Student: A lone tryptophan lies in the binding site of this target, the host attachment protein from Marinobacter.

The target sequence is MEKTWIVVADSAHARILATTQRNNVLAEITSLEHEDSRLKEQELVTDKPGRTNDRMGQAQHPMEEPDYRAQEQKAFASNIVETLEEGRQQGRFDHLALVAAPDFLGLLRQSLSKPLSRMVSESVDKNLVDKDEETIRRQVFH

The starting minibinder, 66 residues long, is MKSKTEYVAKNLEQLDVHLDEMIETLKGDERRGYILTYLKVKLEYENKDGKPKWTLEVDTEWEEKQ

Predicted complex (target, then binder):
């Protein structure tokens, strides 16, 4: 009998849900939270008295700065993928379902290893992070 | 290596999923070459104000196979 993990995520929160074949009920087995990028931004703005700016290696040009939000989202997607890879190595699922809004869904797909990518059987391009398990189940398993 | 995991279920069907995940995790780590040296499982049930709650806590310690 094949086992499925469902990843429901946005750029700040991820929930991993599992089901058994016996009752088709989803239960959340773990969650991840991205470190607050707002806190990092406040550190840049408010930490001026006894510390130099944290961009001293980049002061040489006035061009566009790196997109820190995109970098933080990619870091979070990588953390999600690390969790999925651990489960894959433990043999805890045969299929993945990915549930996220289109932009973050694309980032998750790009971050997956080839073995993980081959296990993706469903994708739902909606942010369902705040939804209950039954709503998620209905959206993933028509 | 030490691990502590907590699962919460609202009903027996969700508890069934958590128990299955616990067993599959143990099997998976054994297949990966670890030796289980300690396991403690605690299951608690409360029903406060008509809201049932099962809490499953799993504490493990593992060593690598020689």

How do they meet?

Tutor: The structures and every shift in binding come from computation, not from experiment. That tryptophan, target W5, hydrogen-bonds to binder E21, which also forms a salt bridge with target R92. The binder's first helix makes most of the contacts, lying across target strand residues A18, T19, A27 and I29. Its early turns meet the target's R22 to L26 loop, and its far end reaches a target helix bearing E86, Q89 and Q90. We compare each mutant with the reference, the best design so far.

Student: What do D16E and D29I do to the starting binder?

Tutor: The modelled interaction gets much weaker. In the reference, D16 pairs with target R22 and hydrogen-bonds to N23, while D29 hydrogen-bonds to target Q90. Glutamate lengthens one side chain and isoleucine makes the other nonpolar, but the mutant cannot be placed reliably, so its contacts are unknown.

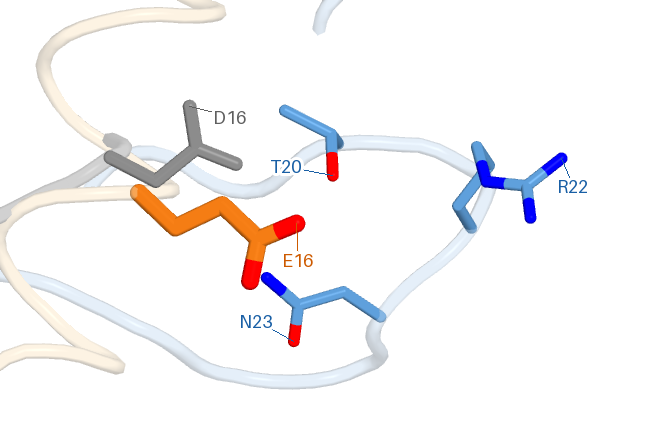
D16E is shown with the old side chain gray, the new one orange, and target T20, R22 and N23 blue. Each close-up shows one of several predicted models, with close polar atoms joined by dashes; some don't hold up in repeat predictions, and the text doesn't count them.

Student: And E13Y with H18N?

Tutor: This also gives a far weaker modelled interaction. Binder E13 has a backbone hydrogen bond with target N23 and rests against V25, and binder H18 leans on target A27. The mutant's position is too uncertain to say what replaces these.

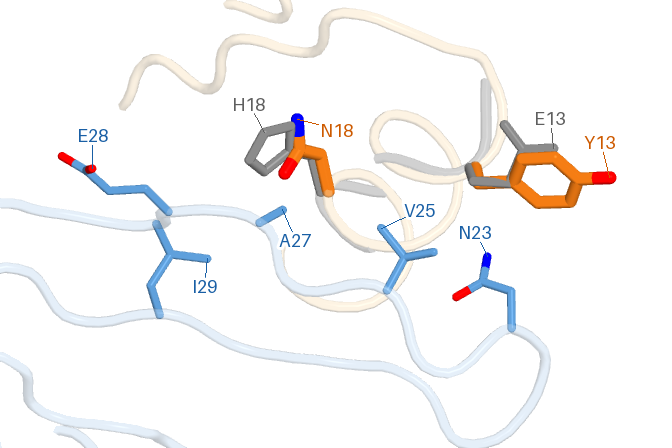
E13Y and H18N are laid onto the earlier pose, beside target N23, V25 and A27.

Student: What about V17I and D20I?

Tutor: The modelled interaction becomes much stronger, and this mutant is the new reference. Binder V17 touches target A18, T19 and A27; isoleucine, one carbon larger, also reaches N23, V25 and L26. Binder D20 only grazes the target, whereas I20 settles against its M1 and T20. Better nonpolar packing probably outweighs the loss of binder E13's backbone hydrogen bond, though the two mutations' shares cannot be separated.

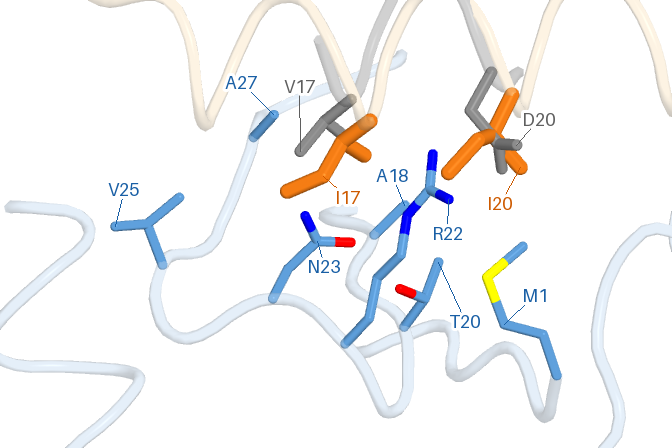
V17I and D20I appear among target M1, A18, T20, N23, V25 and A27.

Student: How does D29Y with R31G fare?

Tutor: Its modelled interaction is far weaker. Binder D29 and R31 both hydrogen-bond to target Q90, the arginine to its backbone. Neither replacement keeps a lasting contact, and binder R32 stops resting on target Q89, suggesting that this end of the helix loosens.

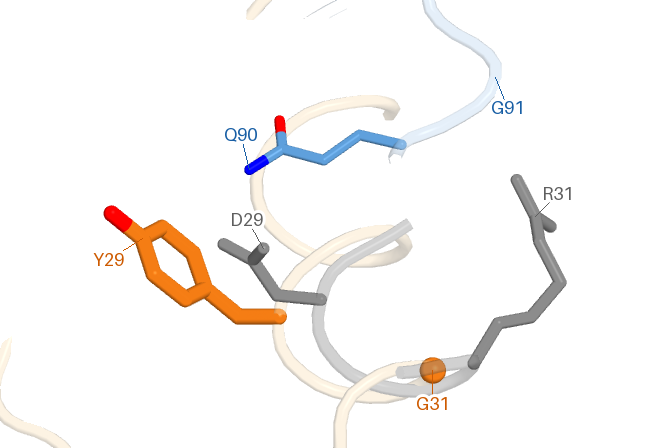
D29Y and R31G are drawn with target Q90 and G91.

Student: Suppose two glutamates become tyrosines, E21Y and E24Y?

Tutor: That greatly weakens the modelled interaction. Binder Y21 lies against target K3, W5, A18 and R92 and hydrogen-bonds to the R92 backbone, while Y24 touches target K3. However, the glutamates' salt bridges to R92 and K3 disappear, as do hydrogen bonds to target W5 and Q90. Aromatic packing seems a poor exchange for charge pairing on this basic patch.

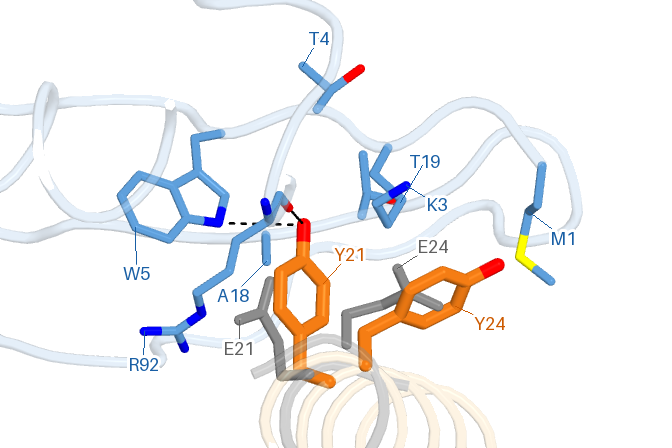
E21Y and E24Y are seen near target K3, W5, A18 and R92.

Student: What follows from K10N and E13M?

Tutor: A much weaker modelled interaction. Binder K10, in a loop, forms a salt bridge with target E133, and binder E13 hydrogen-bonds to target N23. Asparagine lacks the charge and methionine is a poor hydrogen-bond partner, which may matter, but there is no dependable pose to inspect.

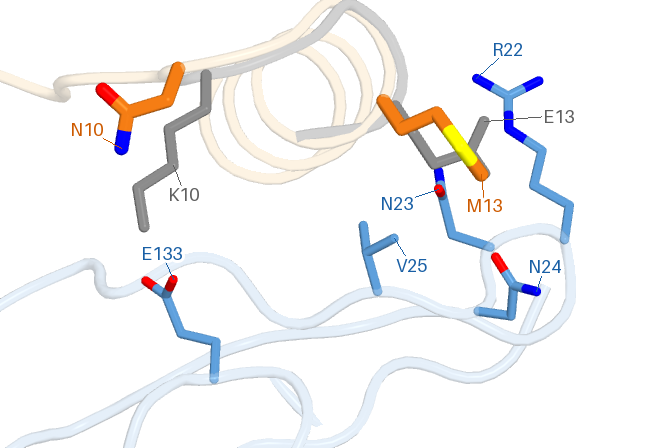
K10N and E13M are shown with target N23, V25 and E133.

Student: And H18F together with E21D?

Tutor: The modelled interaction gets stronger, so both join I17 and I20 in the reference. Where histidine touches only target A27, phenylalanine spreads over A27, E28 and I29. The shorter D21 keeps the salt bridge to target R92 but gives up W5, A18 and I29. Elsewhere, binder Y7 leaves target I29 and binder D29 settles against target Q90. The ring's wider coverage plausibly helps, although neither mutation appears alone.

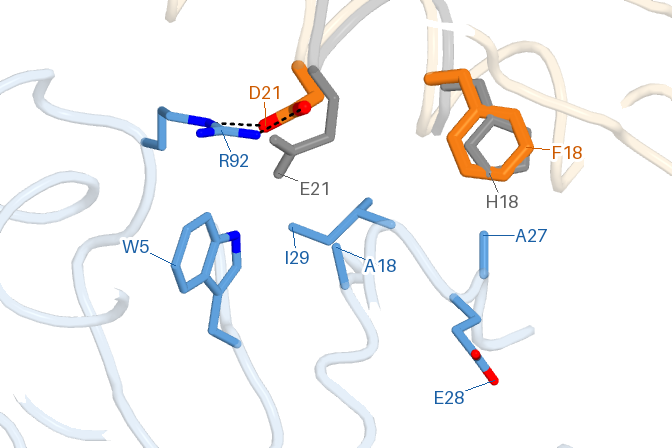
H18F and E21D appear with target W5, A27, E28, I29 and R92.

Student: What happens with I17A and F18G?

Tutor: The modelled interaction weakens. Of isoleucine's partners, alanine keeps only target V25 and A27, and glycine hardly reaches A27. The binder shifts, its N-terminal residues making backbone hydrogen bonds with target E33 and E35, while its links to target E133, N23 and L26 break. The larger side chains may help hold the helix in place.

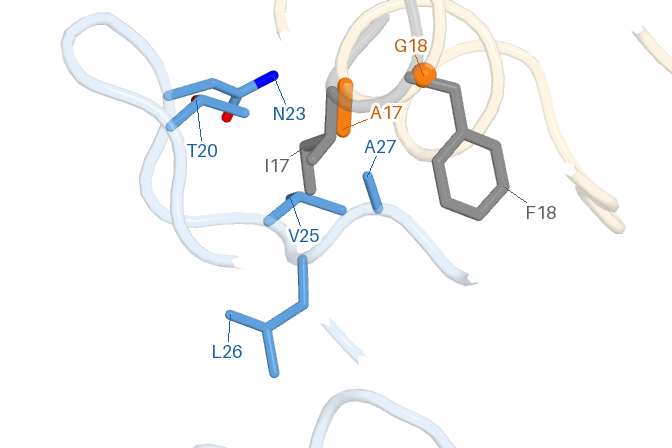
I17A and F18G are shown near target V25 and A27, with the old binder laid onto the new pose.

Student: How about F18A with E24R?

Tutor: Here the modelled interaction is far weaker. Alanine loses the ring's hold on target A27 to I29. Binder R24 trades the salt bridge with target K3 for one with D94 and hydrogen-bonds to the backbones of target M1 and G91. These gains apparently cannot offset the missing ring and other losses, including binder D16's bridge to target R22.

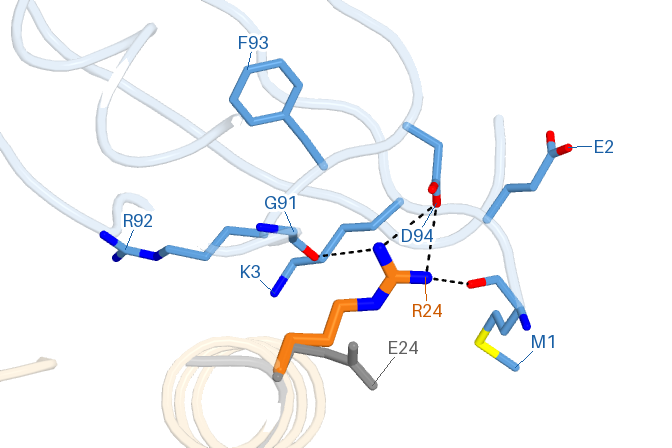
E24R is drawn among target M1, K3, G91, R92 and D94.

Student: What if I17V and I20D restore the starting residues there?

Tutor: The modelled interaction gets weaker. Valine loses target T19 and V25, aspartate merely skims target M1 and T20, and binder E13 no longer hydrogen-bonds to target N23. So the isoleucine pair is favored with F18 and D21 present too.

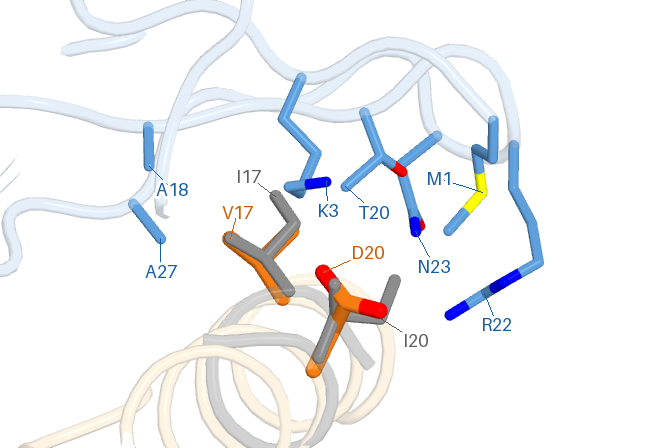
I17V and I20D appear beside target M1, A18, T20, N23 and A27.

Student: And G28N with D29Y?

Tutor: They make the modelled interaction much weaker. Unlike glycine, binder N28 hydrogen-bonds to the backbone of target Q89 and Q90. But Y29 loses aspartate's hold on Q90, binder R31 lets go of it too, and binder T25 parts from target R92. The new bonds seem to come at their neighbors' expense.

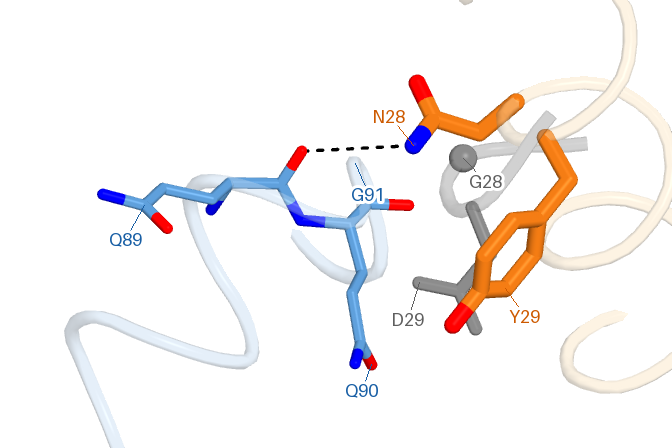
G28N and D29Y are shown with target Q89, Q90 and G91.

Student: What do two leucines do, F18L and D29L?

Tutor: The modelled interaction is essentially unchanged, and the reference stays. Binder L18 still covers target A27 and I29, though not E28, and binder Y7 and D21 now touch I29 as well. Binder L29 loses the hydrogen bond to target Q90 but also removes a negative charge near target E86. Gains and losses may roughly cancel.

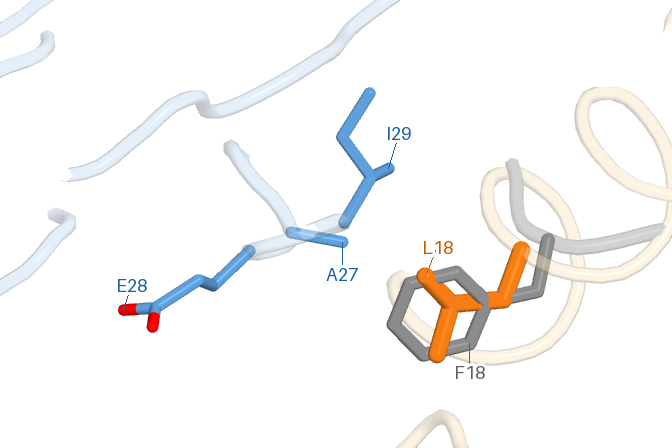
F18L is seen against target A27, E28 and I29.

Student: How does I20M with D21Y compare?

Tutor: The modelled interaction weakens sharply. Methionine keeps isoleucine's partners, target M1 and T20, and adds K3. Tyrosine lies against target W5, I29 and R92 but cannot make aspartate's salt bridge, and hydrogen bonds to target E133 and Q90 vanish elsewhere. As with E21Y, this points toward an acid at binder position 21, though each tyrosine comes with another mutation.

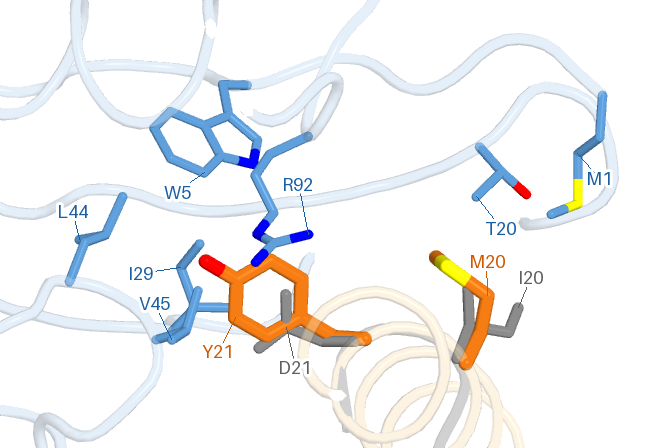
I20M and D21Y appear near target M1, W5, T20, I29 and R92, with the old binder laid onto the new pose.

Student: What about E13Y paired with I17V?

Tutor: That mutant has a weaker modelled interaction. Tyrosine stays against target V25 but lacks glutamate's hydrogen bond to N23, while valine falls short of target N23 and V25. Both reduce contact with the same target loop, a likely source of the decline.

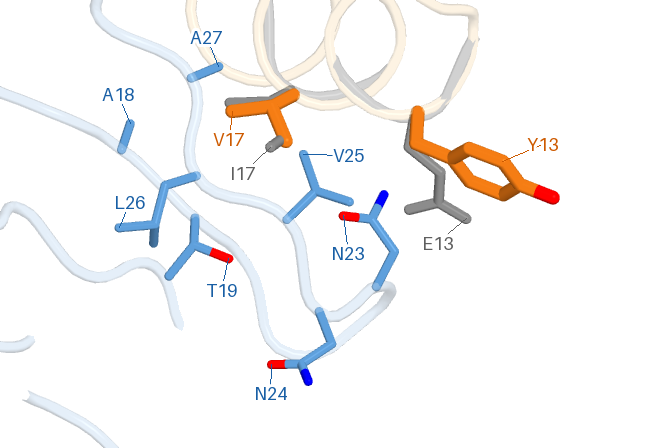
E13Y and I17V are drawn with target A18, T19, N23, V25 and A27.

Student: And Y7D with I20Q?

Tutor: The modelled interaction comes out far weaker. Binder Y7, on a strand, only brushes target I29 and R92, while I20 rests on target M1 and T20. Both replacements are more polar, but without a trustworthy pose, contacts cannot explain the size of the drop.

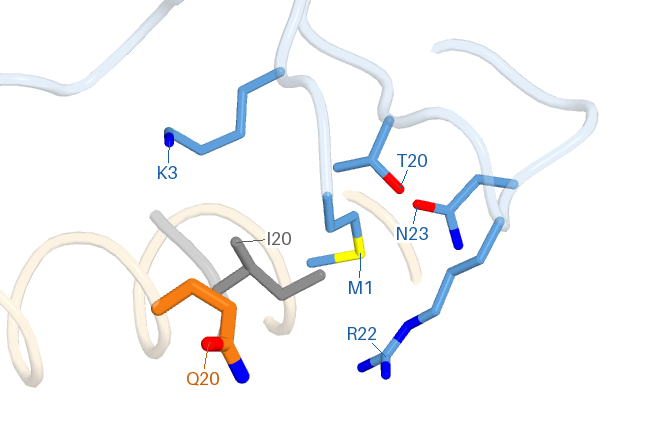
I20Q is laid onto the earlier pose, near target M1, K3 and T20.

Student: What comes of I20D and R32Q?

Tutor: A weaker modelled interaction. Aspartate again fails to reproduce isoleucine's fit against target M1 and T20. Binder Q32 still touches target Q89 but loses arginine's hydrogen bond to it and the salt bridge with target E86. Either mutation could contribute.

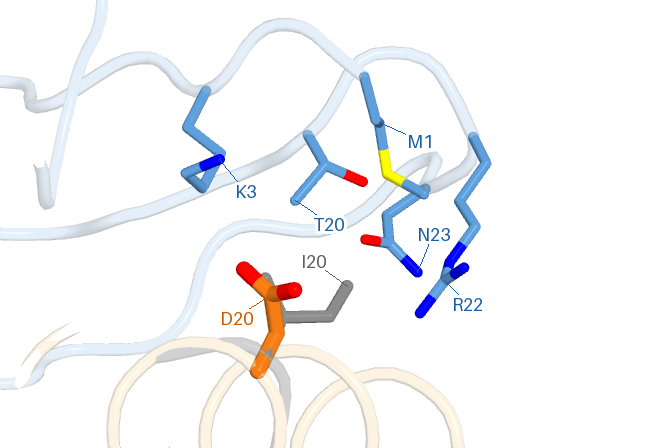
I20D is shown beside target M1, K3 and T20.

Student: What about Y7R with I20G?

Tutor: They weaken the modelled interaction. Binder R7 engages target I29 more closely than tyrosine does, hydrogen-bonding to its backbone, but brings positive charge near target R92. Glycine leaves target M1 and T20 uncovered, and binder E13 and D16 lose their hydrogen bonds to target N23. Those costs probably exceed the gain.

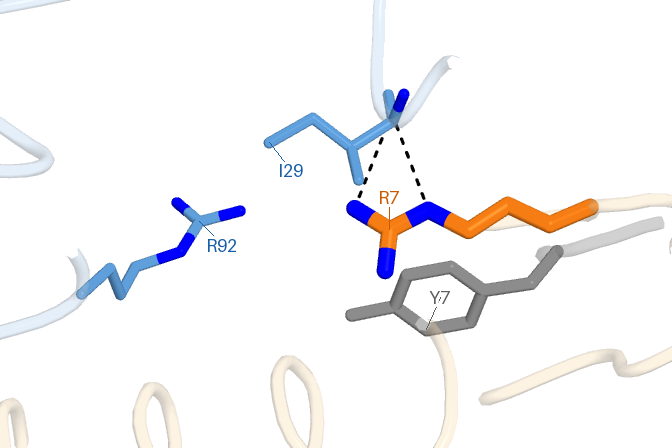
Y7R appears with target I29 and R92.

Student: Which design is best overall?

Tutor: The one carrying V17I, H18F, D20I and E21D. Its modelled interaction is much stronger than the starting binder's, and its interface is predicted with confidence.

Its sequence is MKSKTEYVAKNLEQLDIFLIDMIETLKGDERRGYILTYLKVKLEYENKDGKPKWTLEVDTEWEEKQ

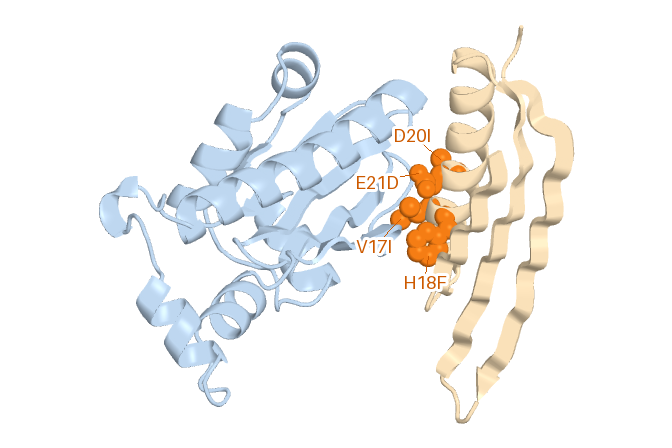
The final complex shows the target in pale blue and the binder in pale orange, with the side chains from V17I, H18F, D20I and E21D as orange spheres.

Student: So what does this target want from a binder?

Tutor: The predictions favor a helix with a nonpolar center and polar contacts on either side, though paired mutations make each position's role an inference. They favor isoleucine at binder position 17, spanning target A18, A27 and the loop between, and isoleucine at 20, against target M1 and T20. Binder position 18 suits a large nonpolar side chain over target A27 and I29: phenylalanine, or apparently leucine.

Around that center, they favor acids at binder positions 16, 21 and 24, facing target R22, R92 and K3 respectively, while the hydrogen bond to target W5 appears dispensable. The best design also keeps binder K10 paired with target E133, binder E13 with target N23, and binder R31 and R32 on the target helix.

The predictions argue against tiny side chains in the nonpolar center, polar ones at binder position 20, and tyrosine at 13, 21 or 29. Above all, they disfavor gaining new contacts at the price of established packing and salt bridges.